# Fitting a nanobody to NapD

The target is NapD, a chaperone from Simiduia, and the sequence shown may cover just one domain.

Target sequence: MATSRIEPAHHIASLVIQFKAEHRTALHHFIDNFTGAEIGVEENSKMVILITSESQQTIVDFIDQVQLRTGVLSANLVYHFSEAETSTQGAQHETA

Starting nanobody: DVQLVESGGGSVQAGGSLRLSCAASGKTSSLAAAGWFRQAPGKEREGVAAGRTSDGKTYYADSVKGRFTVSLDNAENTVYLQMNSLKPEDTALYYCAAEKLEIKNHLVDDPYRYWGQGTQVTVSS

Structure prediction before any mutation:
Amino acid sequence: MATSRIEPAHHIASLVIQFKAEHRTALHHFIDNFTGAEIGVEENSKMVILITSESQQTIVDFIDQVQLRTGVLSANLVYHFSEAETSTQGAQHETA
Amino acid sequence: DVQLVESGGGSVQAGGSLRLSCAASGKTSSLAAAGWFRQAPGKEREGVAAGRTSDGKTYYADSVKGRFTVSLDNAENTVYLQMNSLKPEDTALYYCAAEKLEIKNHLVDDPYRYWGQGTQVTVSS
């Protein structure tokens, strides 16, 4: 229940996605549709996705979308880093 | 979350016009993209027109450029599709769709999470 009162400007997260091999191409195309997502290392029907966003909710929404796709067996958040905006951008607390 | 309701579909003679509306409700301030897709019987669903909410840029399928105009009304949380010079090949079920995450190709349906139920457009010759 601990929610930050400072709205971080930058979120960096990594997911590990396990998937059925026959759905690999469709999953790659799906992930490639999103500006803030990059596919990293991939081996044995597992891939690591790097997500960058201005909002924690965006990361949660991405995980939810991936988990619902045909052929995705699991999508697990394995790293999450957040950083408050600089003083120049620090007043972005009014966004979602 | 986000709920989308289309209206404005109907039957029209070729050369006519229709205006579709898509009312969005829920957490709409987080939307990054909204637009229109269509599916004719026996065909795959295709992107028609879409807008990016961050800067208002619009995107159109080649088949509708110059005839259709998409517009976003943030004050009314509504997406419109003005369809002019309608042709029989425009006959389809038209869907409103929206997405919270920034996407690269606004006319591809795969990344869109939120969908309306569709409104039928029928253009007779």
């Amino acid at each position: 229940m601990a929610t930050s009162r400072i709205e971080p400007a930058h979120h960096i997260a990594s997911l590990v996605i396990q998937f059925k091999a026959e759905h690999r191409t469709a999953l790659h195309h799906f992930i490639d549709n999103f500006t803030g997502a990059e596919i990293g290392v991939e081996e044995n029907s597992k891939m690591v996705i790097l997500i960058t966003s201005e909002s924690q909710q965006t990361i949660v929404d991405f995980i939810d979308q991936v988990q619902l796709r045909t052929g995705v067996l699991s999508a697990n958040l394995v790293y999450h880093f957040s950083e408050a905006e600089t003083s120049t951008q620090g007043a972005q607390h009014e966004t979602a | 979350d986000v709920q989308l309701v289309e209206s404005g579909g109907g039957s029209v003679q070729a050369g006519g016009s229709l205006r579709l509306s898509c009312a969005a409700s829920g957490k709409t301030s987080s939307l990054a993209a909204a637009g229109w897709f269509r599916q004719a019987p026996g065909k795959e669903r295709e992107g028609v027109a879409a807008g990016r909410t961050s800067d208002g840029k619009t995107y159109y399928a080649d088949s509708v450029k110059g005839r259709f105009t998409v517009s976003l009304d943030n004050a009314e949380n509504t997406v419109y599709l003005q369809m002019n010079s309608l042709k029989p090949e425009d006959t389809a079920l038209y869907y409103c769709a929206a997405e919270k995450l920034e996407i690269k190709n606004h006319l591809v349906d795969d990344p869109y999470r939120y969908w309306g139920q569709g409104t039928q457009v029928t253009v007779s010759s």

The site on NapD combines helix residues, including Asp32, Asn33, Thr58, Asp61, Phe62 and Gln65, with loop residues Phe34, Thr35 and Arg69. The nanobody reaches it through its CDR3 loop. Numbering is sequential along each chain, without an antibody scheme.

Every structure and binding effect here is a computational prediction, with no experimental measurement behind it. Each step mutates the baseline, the best design so far. Mutations are always in the nanobody, and the residues they contact are NapD's.

## CDR3 along the site

Step 1. Ile103 rests on Phe34, Lys104 lies along Asp32 to Thr35 with hydrogen bonds to their backbone, and Tyr112 has no steady partner. What does I103L+K104Q+Y112H do?

Prediction: The variant is far less likely to bind, by the model. No reliable pose emerges, so contacts cannot tell us which mutation is responsible.

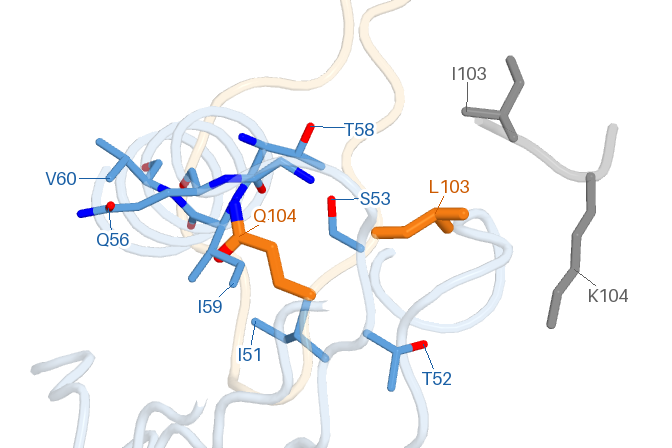
K104Q and I103L overlaid on the baseline pose near NapD's Ile51, Gln56 and Thr58, with old side chains gray, new ones orange and target residues blue. In every panel, a dashed line is a polar contact in that particular model; a bond that most other predictions lack is treated as absent in the text.

## Around Gln65 and Asp61

Step 2. Glu99 hydrogen-bonds to Gln65, and Arg113 leans against it. How does E99N+R113K fare?

Prediction: The calculation disfavors it. Asn99 keeps the hydrogen bond, but Lys113 only grazes Gln65 and Leu68, and the nanobody's Ile103 leaves Phe34. Looser packing may be the cost.

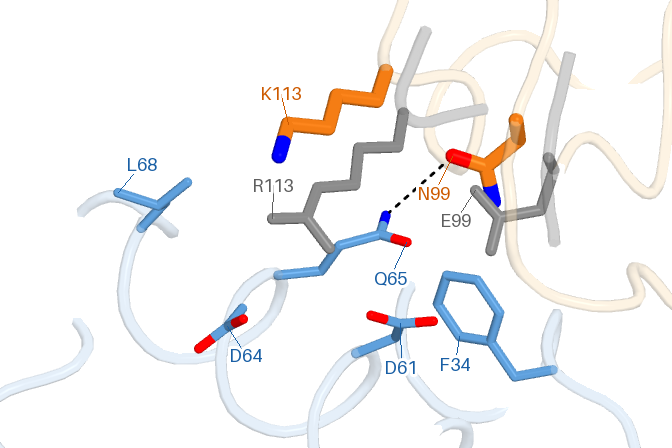
R113K and E99N beside NapD's Phe34, Gln65 and Leu68.

Step 3. What about R113K alone, replacing only the arginine against Gln65?

Prediction: Binding is more likely, by the model, and this becomes the baseline. Lys113 also packs against Gln65, so the contacts leave the gain unexplained. The comparison does suggest that E99N was a liability in step 2.

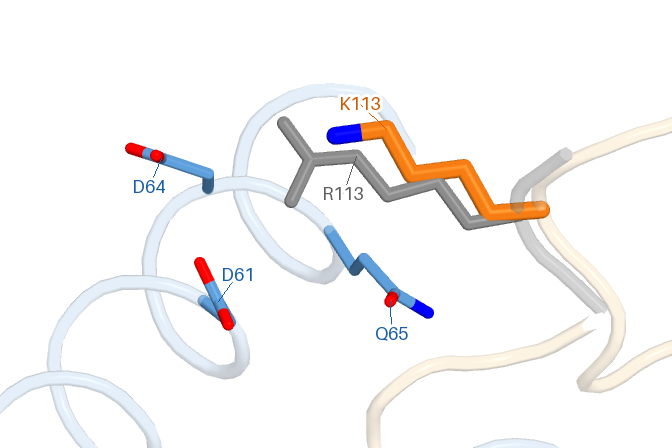
R113K with NapD's Asp61, Asp64 and Gln65.

Step 4. Glu99 now only brushes Phe34 and Gln65, Lys100 skims Asp61, and the nanobody's Ala34, in CDR1, has no lasting contact. Does A34V+E99N+K100R help?

Prediction: It is favored by the calculation, and all three mutations carry forward. Asn99 hydrogen-bonds to Gln65, Arg100 forms a salt bridge with Asp61, and Val34 stays clear of the target. Arginine's broad charged tip suits a carboxylate and may offset any cost of E99N, though no mutation here is tested alone.

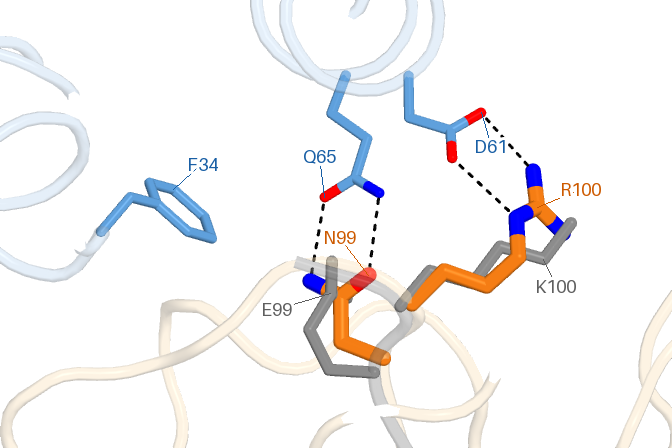
E99N and K100R facing NapD's Phe34, Asp61 and Gln65.

## Arg69 and the Phe34 patch

Step 5. Asp110 forms a salt bridge with Arg69, while Pro111 sits against Asn33 and Phe34. What follows from D110T+P111A?

Prediction: The calculation strongly disfavors the pair. Neutral Thr110 touches Arg69 without a salt bridge, and Ala111 hardly reaches the target. The nanobody's Arg100 also loses its bridge to Asp61. New backbone hydrogen bonds to Asn33 apparently cannot compensate.

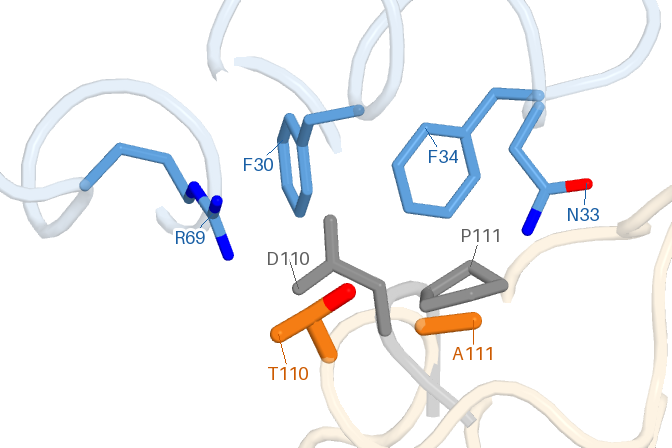
P111A and D110T near NapD's Asn33, Phe34 and Arg69.

Step 6. Leu101 nestles among Phe34, Thr58, Asp61, Phe62 and Gln65, and Lys104 bonds to the backbone of Asp32 and Asn33. How about L101T+K104E?

Prediction: By the model, binding is much less likely. The complex has no dependable pose. Threonine may underfill the aromatic patch, and glutamate's side chain cannot donate a hydrogen bond to a backbone carbonyl.

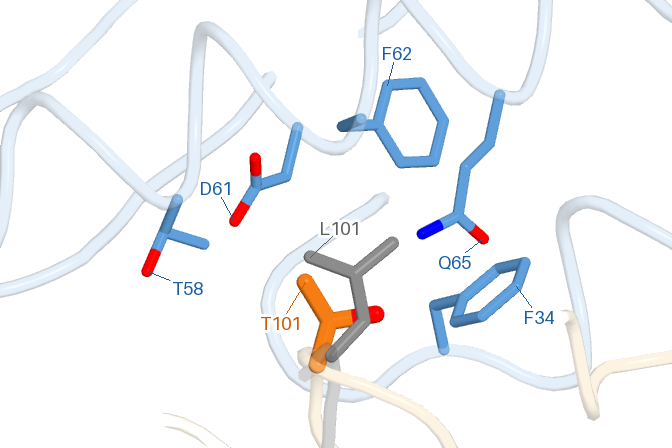
L101T overlaid on the baseline pose among NapD's Phe34, Thr58 and Phe62.

## The polar helix face

Step 7. Asn99 hydrogen-bonds to Gln65, Lys113 packs against it, and Arg100 pairs with Asp61. What happens with N99V+R100Y+K113Q?

Prediction: This combination is heavily disfavored by the calculation. Gln113 gains hydrogen bonds to Gln65 and Asp61's backbone, but Val99 loses its bond and Tyr100 merely rests on Asp61. The nanobody's Leu101 also slips off Asp61 and Gln65. The losses seem to outweigh the gains.

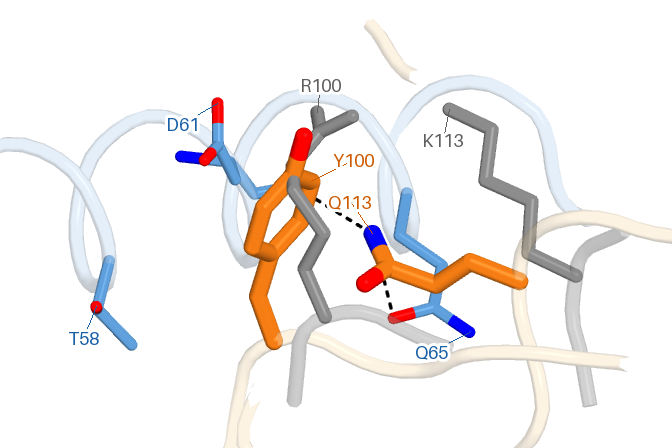
K113Q and R100Y against NapD's Thr58, Asp61 and Gln65.

## Thr35 and its neighbors

Step 8. Glu102 shares a backbone-to-backbone hydrogen bond with Thr35, and His106 has no steady contact. What does E102D+H106P change?

Prediction: The design is more likely to bind, by the model, and is the new baseline. Asp102 keeps the backbone bond and adds side-chain hydrogen bonding and packing with Thr35, perhaps because its shorter reach fits better. Pro106 stays off the target but could stiffen the loop, so either mutation may contribute.

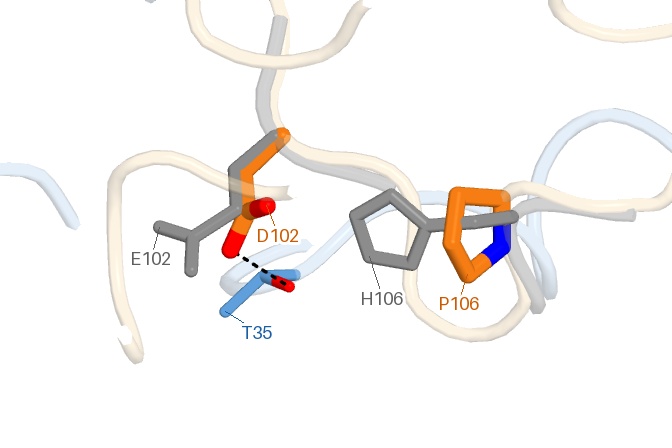
E102D and H106P with NapD's Thr35.

Step 9. Asn99 bonds to Gln65, and Leu101 covers Phe34, Phe62 and their neighbors. Where does N99D+L101S lead?

Prediction: It is sharply disfavored by the calculation. The model finds no convincing placement. Small, polar serine probably cannot replace leucine's hydrophobic surface, although Asp99 may share the blame.

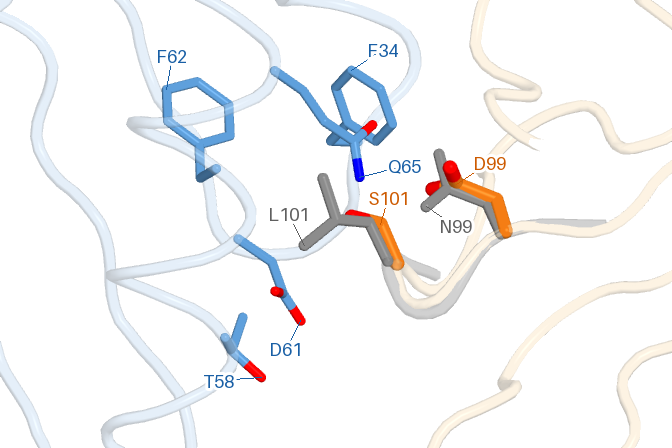
L101S and N99D overlaid on the baseline pose near NapD's Phe34, Phe62 and Gln65.

Step 10. Asp102 holds Thr35 through both backbone and side chain. What is the effect of D102Y?

Prediction: This single mutation makes binding far less likely, by the model. Tyr102 keeps only the backbone bond, and the pose shifts. The nanobody's Asn99 and Leu101 lose Gln65, and its Asp1 approaches the like-charged Asp61 of NapD. The ring appears too bulky here.

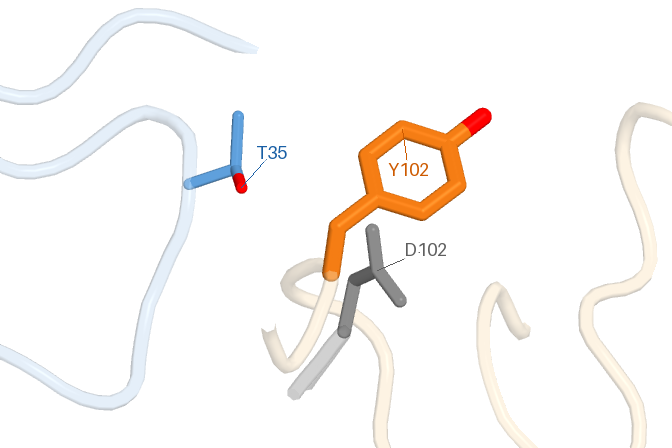
D102Y beside NapD's Thr35.

Step 11. Pro111 packs against Asn33 and Phe34, while the nanobody's Lys57, in CDR2, has no regular partner. How does K57R+P111F compare?

Prediction: The calculation favors the baseline over it. Arg57 remains uninvolved. Phe111 adds contact with Phe30 and a backbone bond to Gln65, but the pose moves, costing the nanobody's Leu101 some packing and Asp102 its side-chain bond. The larger residue may displace the loop.

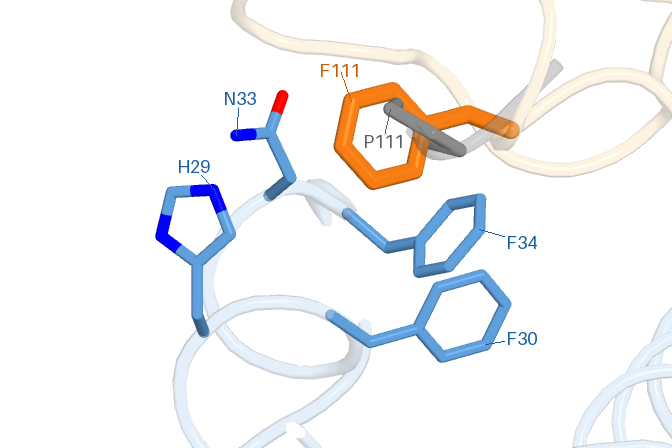
P111F with NapD's Phe30, Asn33 and Phe34.

Step 12. The nanobody's Arg52, in CDR2, just brushes Thr35. Does R52N matter?

Prediction: Binding becomes less likely, by the model. Asn52 makes no steady contact. In CDR3, Asp102 loses its backbone bond and packing with Thr35, and Ile103 leaves Phe34. Arginine may therefore help hold that loop in place.

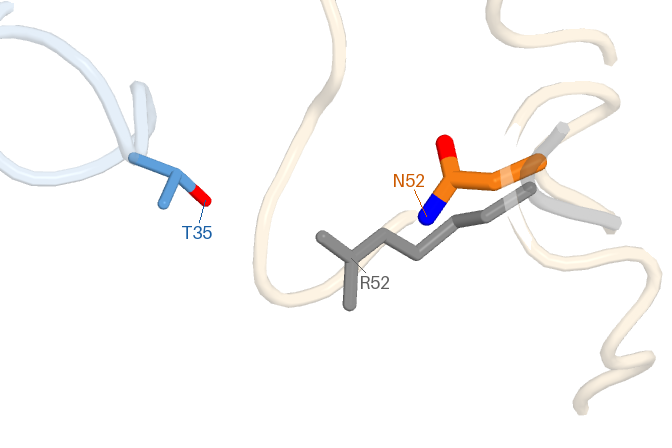
R52N near NapD's Thr35.

## Across Phe34 and Gln65

Step 13. Ile103 touches Phe34, Lys104 follows Asp32 to Thr35, and Lys113 lies on Gln65. What comes of I103K+K104Y+K113N?

Prediction: The set is strongly disfavored by the calculation. No trustworthy pose results. Placing a charge beside Phe34 or losing Lys104's amine could each be costly.

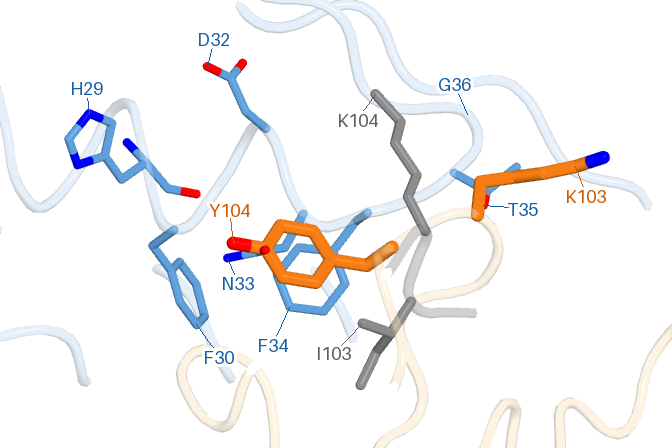
K104Y and I103K overlaid on the baseline pose along NapD's Asp32 to Thr35.

Step 14. Leu101 spans from Phe34 to Gln65, and Lys104 bonds to Asp32 and Asn33. How does L101I+K104Q do?

Prediction: It is much less likely to bind, by the model. Ile101 retains Phe34, Thr58 and Phe62 but misses Asp61 and Gln65, while Gln104 keeps only the backbone bond with Asn33. Leucine's shape and lysine's charged reach may both matter.

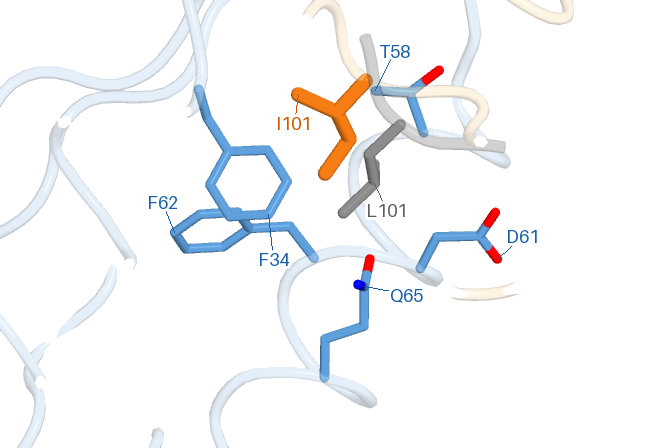
L101I among NapD's Phe34, Thr58, Asp61, Phe62 and Gln65.

Step 15. Leu101 and Ile103 both press on Phe34, and Asp110 pairs with Arg69. What about L101R+I103M+D110G?

Prediction: The calculation disfavors this by a wide margin. The pose is too uncertain to read. Plausibly, arginine suits the aromatic patch poorly, and glycine offers Arg69 no counter-charge.

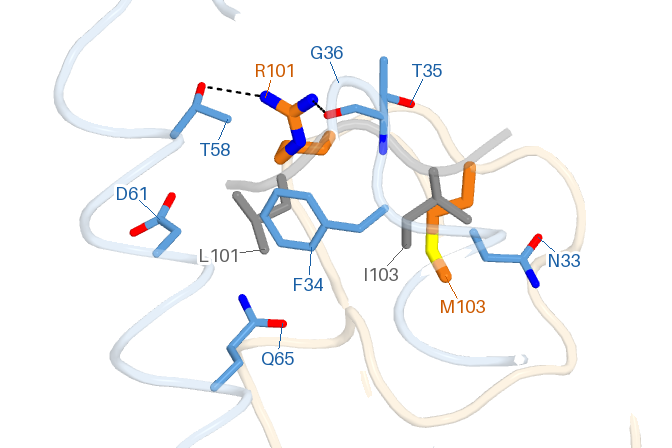
L101R and I103M overlaid on the baseline pose near NapD's Phe34, Thr58 and Gln65.

Step 16. Asn99 bonds to Gln65, Arg100 bridges to Asp61, and Val108 grazes Asn33. What does N99D+R100K+V108Q bring?

Prediction: By the model, it is less likely to bind. Asp99 keeps the hydrogen bond and Gln108 still grazes Asn33, but Lys100 touches Asp61 without a salt bridge. That loss is the likeliest cause, consistent with step 4.

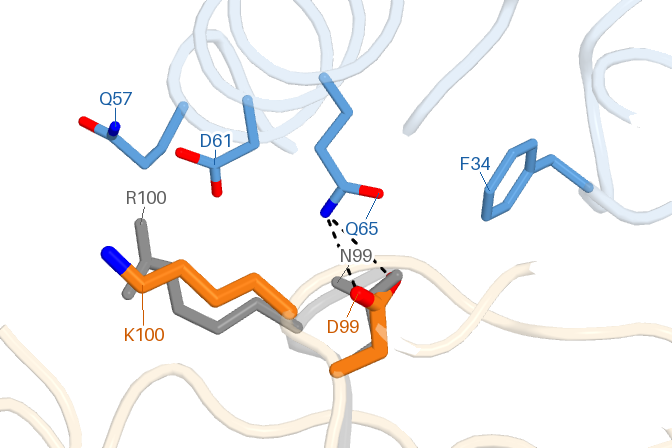
N99D and R100K near NapD's Asp61 and Gln65.

## The whole interface

The best design comes from step 8 and carries A34V+E99N+K100R+E102D+H106P+R113K. The calculation strongly favors it over the start, and its interface is predicted with confidence.

Final nanobody: DVQLVESGGGSVQAGGSLRLSCAASGKTSSLAAVGWFRQAPGKEREGVAAGRTSDGKTYYADSVKGRFTVSLDNAENTVYLQMNSLKPEDTALYYCAANRLDIKNPLVDDPYKYWGQGTQVTVSS

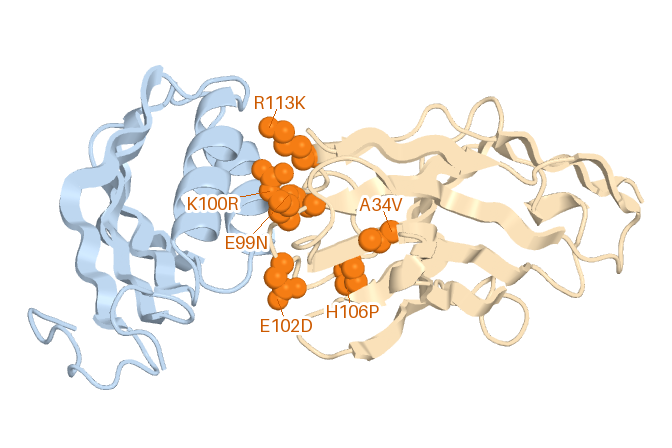
The final complex, with NapD pale blue, the nanobody pale orange and side chains that differ from the start as orange spheres.

## What NapD wants from a binder

The predictions favor a hydrophobic center, with nanobody Leu101 against NapD's Phe34 and Phe62, and Ile103 and compact Pro111 alongside. Around it, they favor matched polar partners: Arg100 for the target's Asp61, Asp110 for Arg69, Asp102 for Thr35, Lys104 for the Asp32 and Asn33 backbone, and Asn99 and Lys113 for Gln65. Nanobody Arg52 seems to support the loop.

Only positions 52, 102 and 113 are tested singly, so the other preferences are inferred from combinations. On that evidence, the predictions advise against polar or reshaped side chains at 101, aromatic bulk at 102 or 111, replacing Lys104, shortening Arg52, and giving up either salt bridge.